# Side-chain changes in a minibinder for a guanosine polyphosphate enzyme

The target is an Actinomycetes protein of the guanosine polyphosphate pyrophosphohydrolase/synthetase family, possibly a single domain of the full enzyme. The site runs from the loop around Q91, P92 and L93 along the helical stretch from A98 to G110, with E158 and I162 nearby.

Target sequence: MNTLSPRLRKAMNTAAWAHRHHVRKGGGIPYVSHLYSVMYLLASVTNDEDVLIAGLLHDTLEDVPEEYNSAQLEADFGPRVRELVEELTKQPLKSWKARADAYLLHLSAGASLEAVLISTADKLHNLMSILDDLEIHGEDLWQRFNAGKEQQIWWYSEVYQISLQRLGFNELNKQLGLCVEKLLKQSA

The binder has 65 residues and faces this site with its first and third helices.

Starting sequence: MSLFEKFLKDNKEEIIEDLKKKFPGKSEEEIKKVLEKIKKKGDYKAFFYLMYRPKKGKKVFKKLQ

Predicted structure:
């Protein structure tokens, strides 16, 4: 059973504070909504508190390193949480495609199983959000993504396949696969 | 061709540019030589240290020189 321990509450507050100036694409919703959703999805498949905390904080080193850096992350939550967040932080390559390729290679070949699980939950929530927005806005949705529709389909399909290969079938990648199928049907 | 080899081929210039920032004491030629050896051996673990653990990545240059 997952409980809302003092340590987990600290992580939730840290995520909210660090991302306090960030909003989700297209809607103006505070970014922390995404991070809490990722934690919620992870809590359905694991009791590992370090994984839950890494899920809450997985974008800090990428998006807000000036607000919350790796030294603070380790001091607050320990080296295992810091290492997990570092595994999930994209390399500072110039193009979107290069960053995506590096991410997928790492996820397939070098990432811990825990990092793969967090990535699965992260991408599941992002794709759920895309499907919700498609229902509301239709194909105009794709204008908010620099990489366009085809690259988004490719991206989520690749993460799904790697998740299956690395973790075996589980509830999160089951849902991710269903969402990928929905995306393909709505885009046909 | 493996996913690793394809990644290195498709993104070679960006990878070199990133590694020059991570290892400012290494020449572009040194970086290219190490990447080529990593590619031939399929040594993803060495590549991981270069990209994700640069403080330890200096050992990769010494080992694969």
């Amino acid at each position: 059973m997952n409980t809302l321990s003092p340590r987990l509450r600290k992580a939730m507050n840290t995520a909210a504070w660090a991302h306090r100036h960030h909003v989700r694409k297209g809607g103006g919703i505070p970014y922390v909504s995404h991070l809490y959703s990722v934690m919620y999805l992870l809590a359905s498949v694991t009791n590992d508190e370090d994984v839950l905390i890494a899920g809450l904080l997985h974008d800090t080193l990428e998006d807000v390193p000036e607000e919350y850096n790796s030294a603070q992350l380790e001091a607050d939550f320990g080296p295992r949480v810091r290492e997990l967040v570092e595994e999930l932080t994209k390399q500072p390559l110039k193009s979107w495609k290069a960053r995506a390729d590096a991410y997928l290679l790492h996820l397939s070949a070098g990432a811990s199983l825990e990092a793969v699980l967090i990535s699965t939950a992260d991408k599941l929530h992002n794709l759920m959000s895309i499907l919700d927005d498609l229902e509301i806005h239709g194909e105009d949705l794709w204008q908010r993504f620099n990489a366009g529709k085809e690259q988004q389909i490719w991206w989520y399909s690749e993460v799904y396949q790697i998740s299956l290969q690395r973790l075996g079938f589980n509830e999160l990648n089951k849902q991710l696969g269903l969402c990928v199928e929905k995306l393909l049907k709505q885009s046909a | 061709m493996s996913l690793f080899e394809k990644f290195l081929k498709d993104n070679k210039e960006e990878i070199i540019e990133d590694l020059k920032k991570k290892f400012p004491g290494k020449s572009e030629e040194e970086i290219k030589k190490v990447l080529e050896k990593i590619k031939k051996k399929g040594d993803y673990k060495a590549f991981f240290y270069l990209m994700y653990r640069p403080k330890k990545g200096k050992k990769v240059f010494k080992k694969l020189q």

Every structure here, and every gain, loss or neutral effect, is computed rather than measured. Each variant is built on and compared with the parent, the best design up to that point.

## 1. Y44F

Within the binder, the Y44F change decreases predicted affinity for the target. In the parent, Y44 of helix 3 lies against target L105, A109 and G110 and hydrogen-bonds to H106. Phenylalanine keeps the ring and drops only the hydroxyl, yet the variant cannot be placed reliably on the target. I infer that the polar tip helps position this ring.

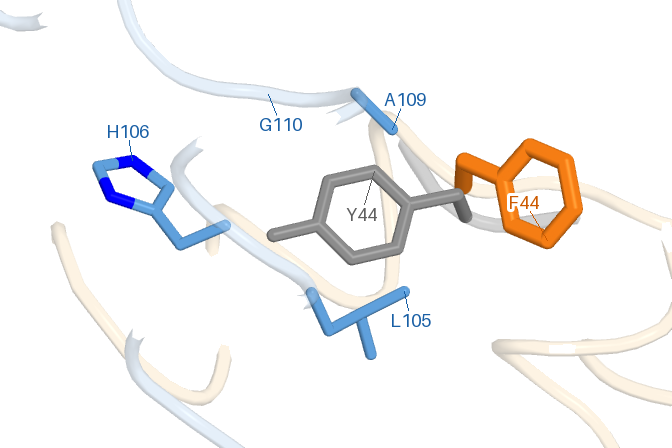
Y44F beside target L105, H106, A109 and G110, with the old side chain in gray, the new one in orange and target residues in blue. Here and below, any dashes link polar atoms that lie close in one sampled model; a bond that most other predictions lack is treated as absent in the text.

## 2. F4L and N11M

Honestly, the F4L/N11M mutant looks like a big step backward in the prediction. Both positions are in helix 1, where F4 covers target L105, and N11 touches A98 and hydrogen-bonds to D101. Leucine offers less surface, and methionine cannot donate that bond. Either could matter, but with both changed and no dependable model of the complex, I cannot separate them.

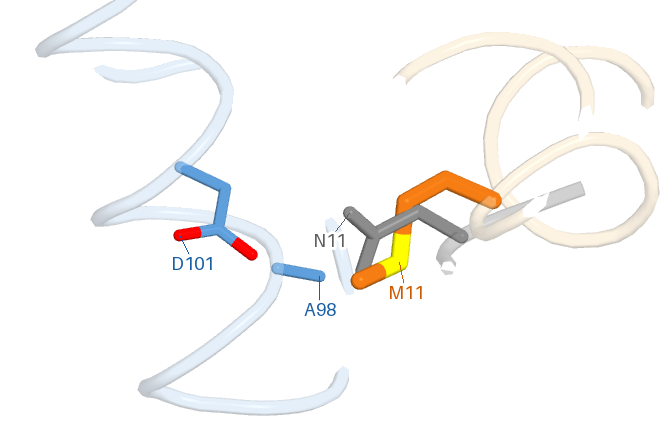
N11M with target A98 and D101.

## 3. E14K and Y44L

In this binder, E14K with Y44L sharply reduces predicted binding. E14, in helix 1, rests against target K94 and S95, hydrogen-bonding to both backbones and to the serine side chain. Lysine reverses its charge, while leucine removes both ring and hydroxyl from position 44. The binding arrangement becomes uncertain, and either substitution could be responsible.

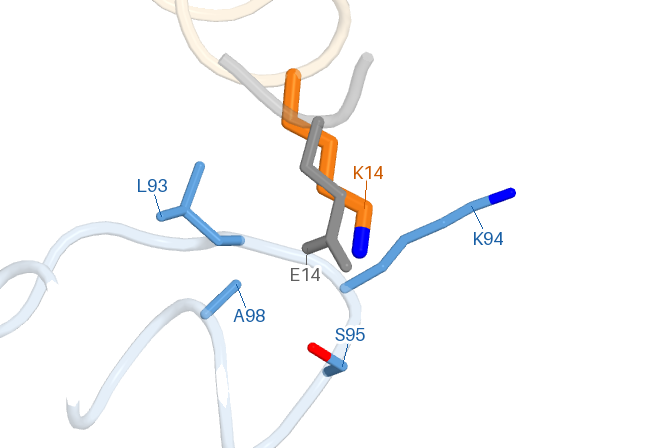
E14K with target L93, K94, S95 and A98.

## 4. K22I

In terms of predicted binding, K22I is a step backward from the parent. K22, further along helix 1, hydrogen-bonds to target Q91. Isoleucine is shorter, branched and has no donor in its side chain. No trustworthy pose emerges, so it is only an inference that the lysine's reach and amino group are missed.

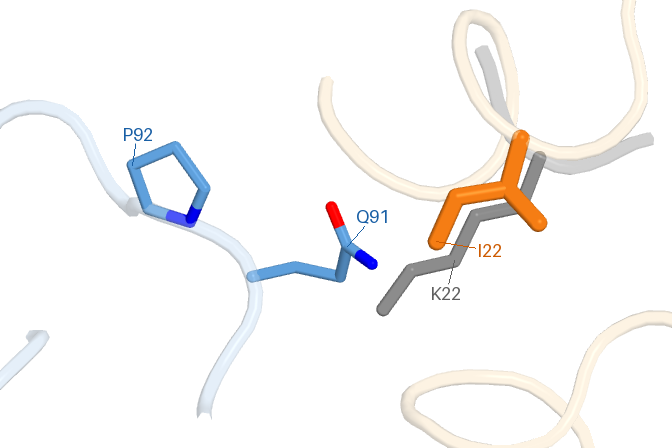
K22I with target Q91 and P92.

## 5. Y52H

Within the binder, Y52H lowers the computed affinity. Y52, in helix 3, leans on target Q91 and H106, linking the loop to the helix. Histidine is still aromatic, but smaller and more polar, and may span that gap less well. The variant's placement is too uncertain to check this.

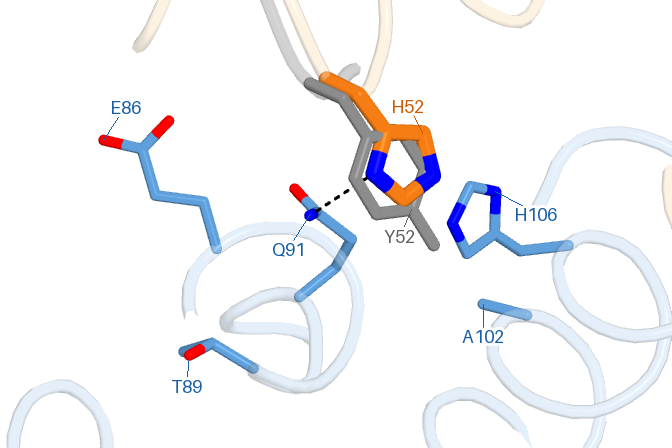
Y52H with target E86, T89, Q91, A102 and H106.

## 6. Y44Q and Y52T

Frankly, the Y44Q/Y52T mutant looks like a major setback in the model, and it has no clear docking position. Both tyrosines flanking target H106 are gone. Glutamine and threonine can still form hydrogen bonds, but neither has a broad, flat face. The result fits the losses already predicted for each position alone, though their shares here are unknown.

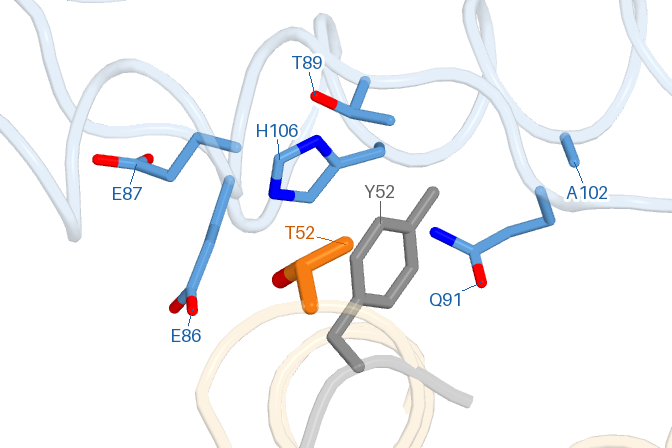
Y52T with target E86, E87, T89, Q91, A102 and H106.

## 7. E14R

In this binder, E14R greatly reduces predicted binding. This time the charge reversal at position 14 stands alone, and it is enough to leave the complex poorly defined. Where glutamate accepts hydrogen bonds from the K94–S95 segment of the target, arginine brings a long, positive donor. I suspect its bulk or charge is unwelcome beside K94.

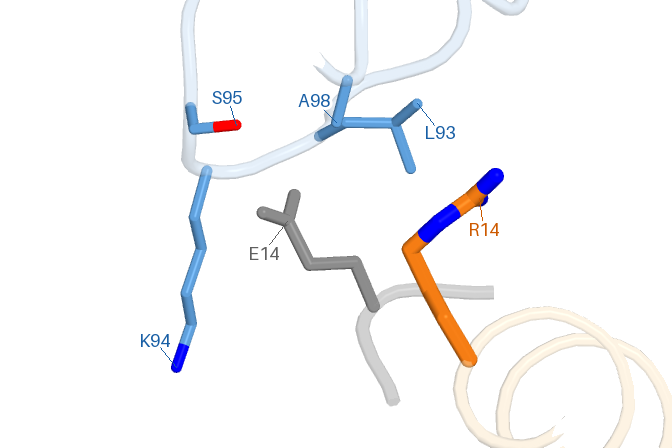
E14R with target L93, K94, S95 and A98.

## 8. K22R

As for predicted binding, K22R falls behind the parent. Arginine keeps the positive charge and could in principle still hydrogen-bond to target Q91, but the model settles on no convincing arrangement. Charge alone therefore seems insufficient. The slimmer tip of lysine may fit better, although the contacts do not explain the difference.

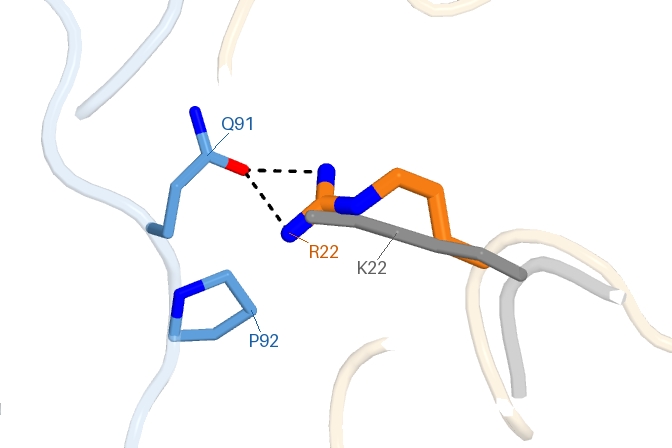
K22R with target Q91 and P92.

## 9. L3Y and F4W

Within the binder, L3Y with F4W leaves predicted affinity about unchanged. L3 and F4, at the start of helix 1, both touch target L105. W4 keeps that contact, while Y3 extends to L104, S108 and I162 and hydrogen-bonds to E158.

Elsewhere, binder D10 gains a salt bridge to target K97, but E14 stops resting against K94 and M51 leaves L93. These changes may cancel, and a wider footprint brings no net gain. The starting design remains the parent.

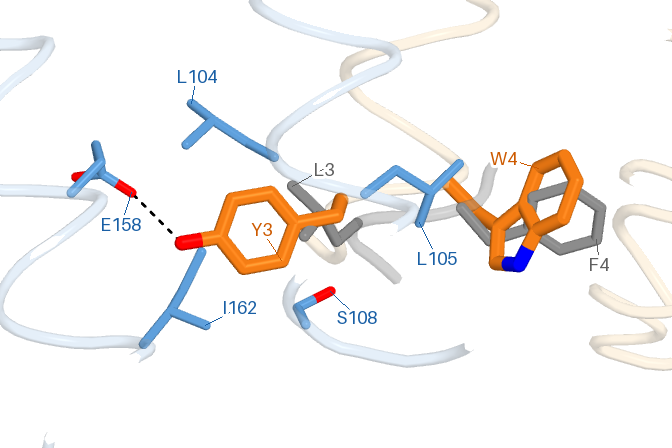
L3Y and F4W with target L104, L105, S108, E158 and I162.

## 10. L3R

Honestly, the L3R mutant looks like an improvement in the prediction. Like leucine, arginine lies against target L105, but it also reaches E158 to form a salt bridge. Its hydrocarbon stem and charged tip suit a hydrophobic patch bordered by an acid, which probably explains the gain. Binder E14 loses its hydrogen bond to the K94 backbone along the way. L3R is carried forward in the new parent.

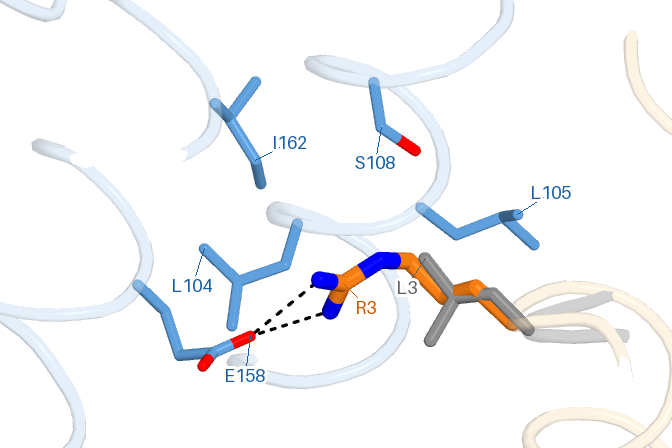
L3R with target L104, L105, S108, E158 and I162.

## 11. R3Q and Y44W

In this binder, R3Q with Y44W cuts predicted binding severely. Q3 still touches target L105 but gives up the salt bridge to E158. W44 holds no lasting contact where tyrosine met L105, H106, A109 and G110, perhaps because the larger ring does not fit.

Helix 1 also changes its contacts. Binder N11 leaves A98 and D101, and D10 no longer crowds the like-charged D101. F4 reaches A109, F7 reaches L93, and E14 regains its bond to the K94 backbone. These gains evidently fall short, and neither substitution can be blamed alone.

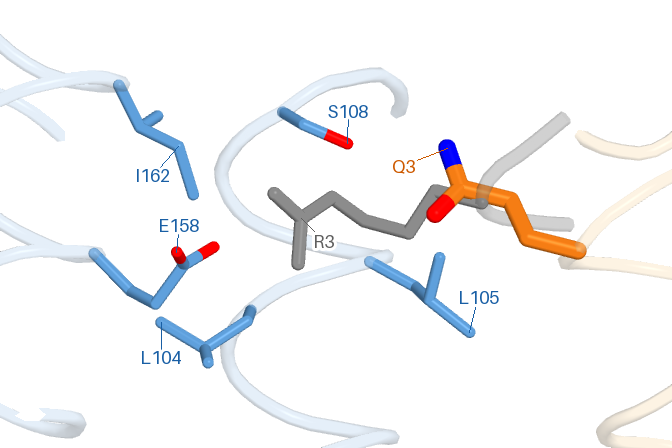
R3Q with target L104, L105, S108, E158 and I162.

## 12. F47V

In terms of computed binding, F47V is a step back from the parent. F47, in helix 3, only grazes target L105, and valine makes no persistent contact. Binder E14 recovers its bond to the K94 backbone, but Y44 loses its bond to H106. The phenylalanine may brace its neighbours, which would make it more valuable than its small direct contact suggests.

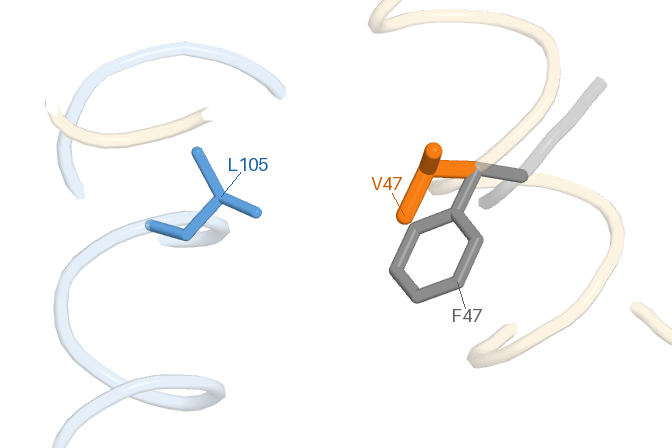
F47V with target L105.

## 13. E14Y and Y44A

Within the binder, E14Y with Y44A greatly decreases predicted affinity. Tyrosine puts a bulky ring where glutamate touches target K94 and hydrogen-bonds to S95. Alanine strips away the ring that covers L105, A109 and G110. The complex cannot be modelled with assurance, and since position 44 is already sensitive, this says little about E14Y itself.

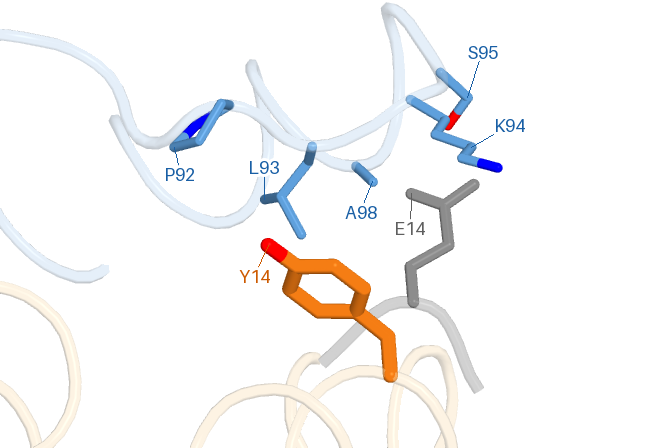
E14Y with target P92, L93, K94, S95 and A98.

## 14. F7I and Y44F

The F7I/Y44F mutant honestly looks like a large step backward in the calculation. F7, in helix 1, spreads over target D101, A102 and L105, a surface that branched isoleucine probably covers less well. No reliable pose remains to inspect. The drop exceeds that of Y44F alone, hinting that F7 contributes, although that earlier variant had leucine at position 3.

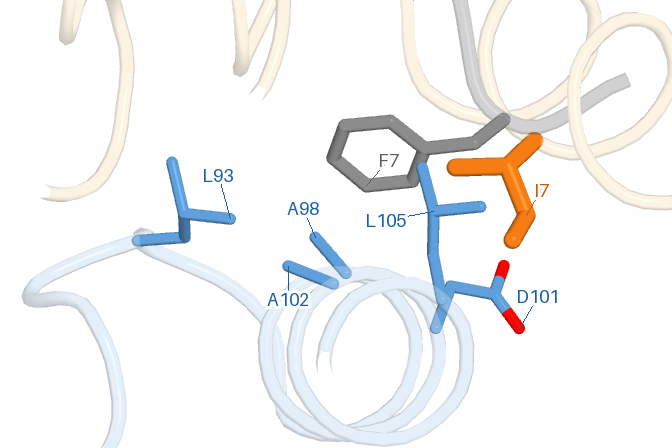
F7I with target L93, A98, D101, A102 and L105.

## 15. E14A and D18F

In this binder, E14A with D18F boosts predicted binding. A14 gives up the glutamate's contacts with target K94 and S95 and only brushes L93 and A98. One turn along helix 1, D18 touches just L93, whereas F18 lies across Q91, P92 and L93. A nonpolar ring plausibly suits proline and leucine better than a carboxylate does, and alanine may leave it room, but neither substitution is tested alone.

In helix 3, Y44 switches its hydrogen bond from H106 to the G110 backbone, F48 meets G110, and Y52 loses a bond to the A102 backbone. Both substitutions are carried forward.

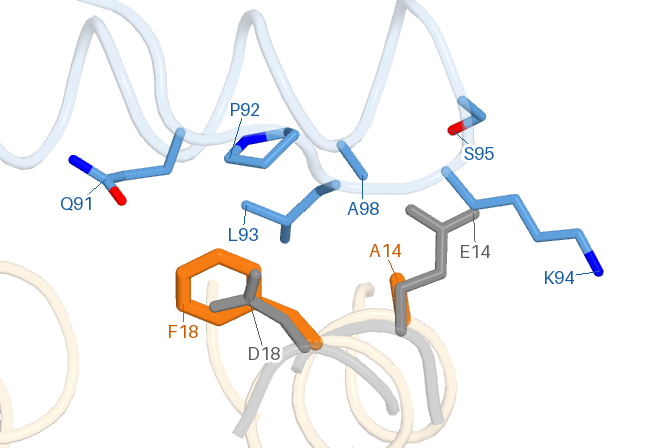
E14A and D18F with target Q91, P92, L93, K94, S95 and A98.

## The resulting design

The best design carries L3R, E14A and D18F. It is predicted to bind far better than the start, with a confidently modelled interface.

Final sequence: MSRFEKFLKDNKEAIIEFLKKKFPGKSEEEIKKVLEKIKKKGDYKAFFYLMYRPKKGKKVFKKLQ

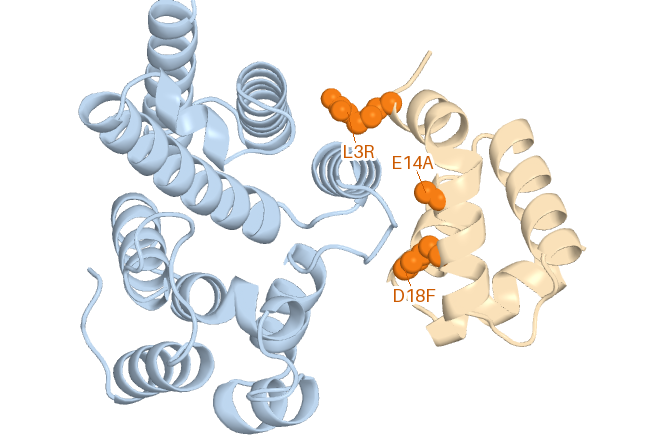
The whole final complex, with the target in pale blue, the binder in pale orange and the side chains that differ from the start as orange spheres.

## What this target wants from a binder

The predictions favor nonpolar cover around target L105, supplied by binder F4, F7, Y44 and F47. Arginine at position 3 joins them, touching L104 and L105 while pairing with E158. At 44 they favor tyrosine, whose hydroxyl can find either H106 or the G110 backbone. Phenylalanine there is predicted to weaken binding, as is shrinking F47 to valine.

Along the target's Q91–L93 loop, they favor phenylalanine at binder position 18 together with alanine at 14, lysine rather than isoleucine or arginine at 22, and tyrosine rather than histidine at 52. Binder N11 keeps its hydrogen bond to D101, and F48 and M51 touch G110 and Q91 respectively, though none is tested alone.

The predictions argue against replacing either tyrosine and against large side chains at 14, most clearly arginine. The hydrogen bonds of the original E14 appear dispensable when F18 is present.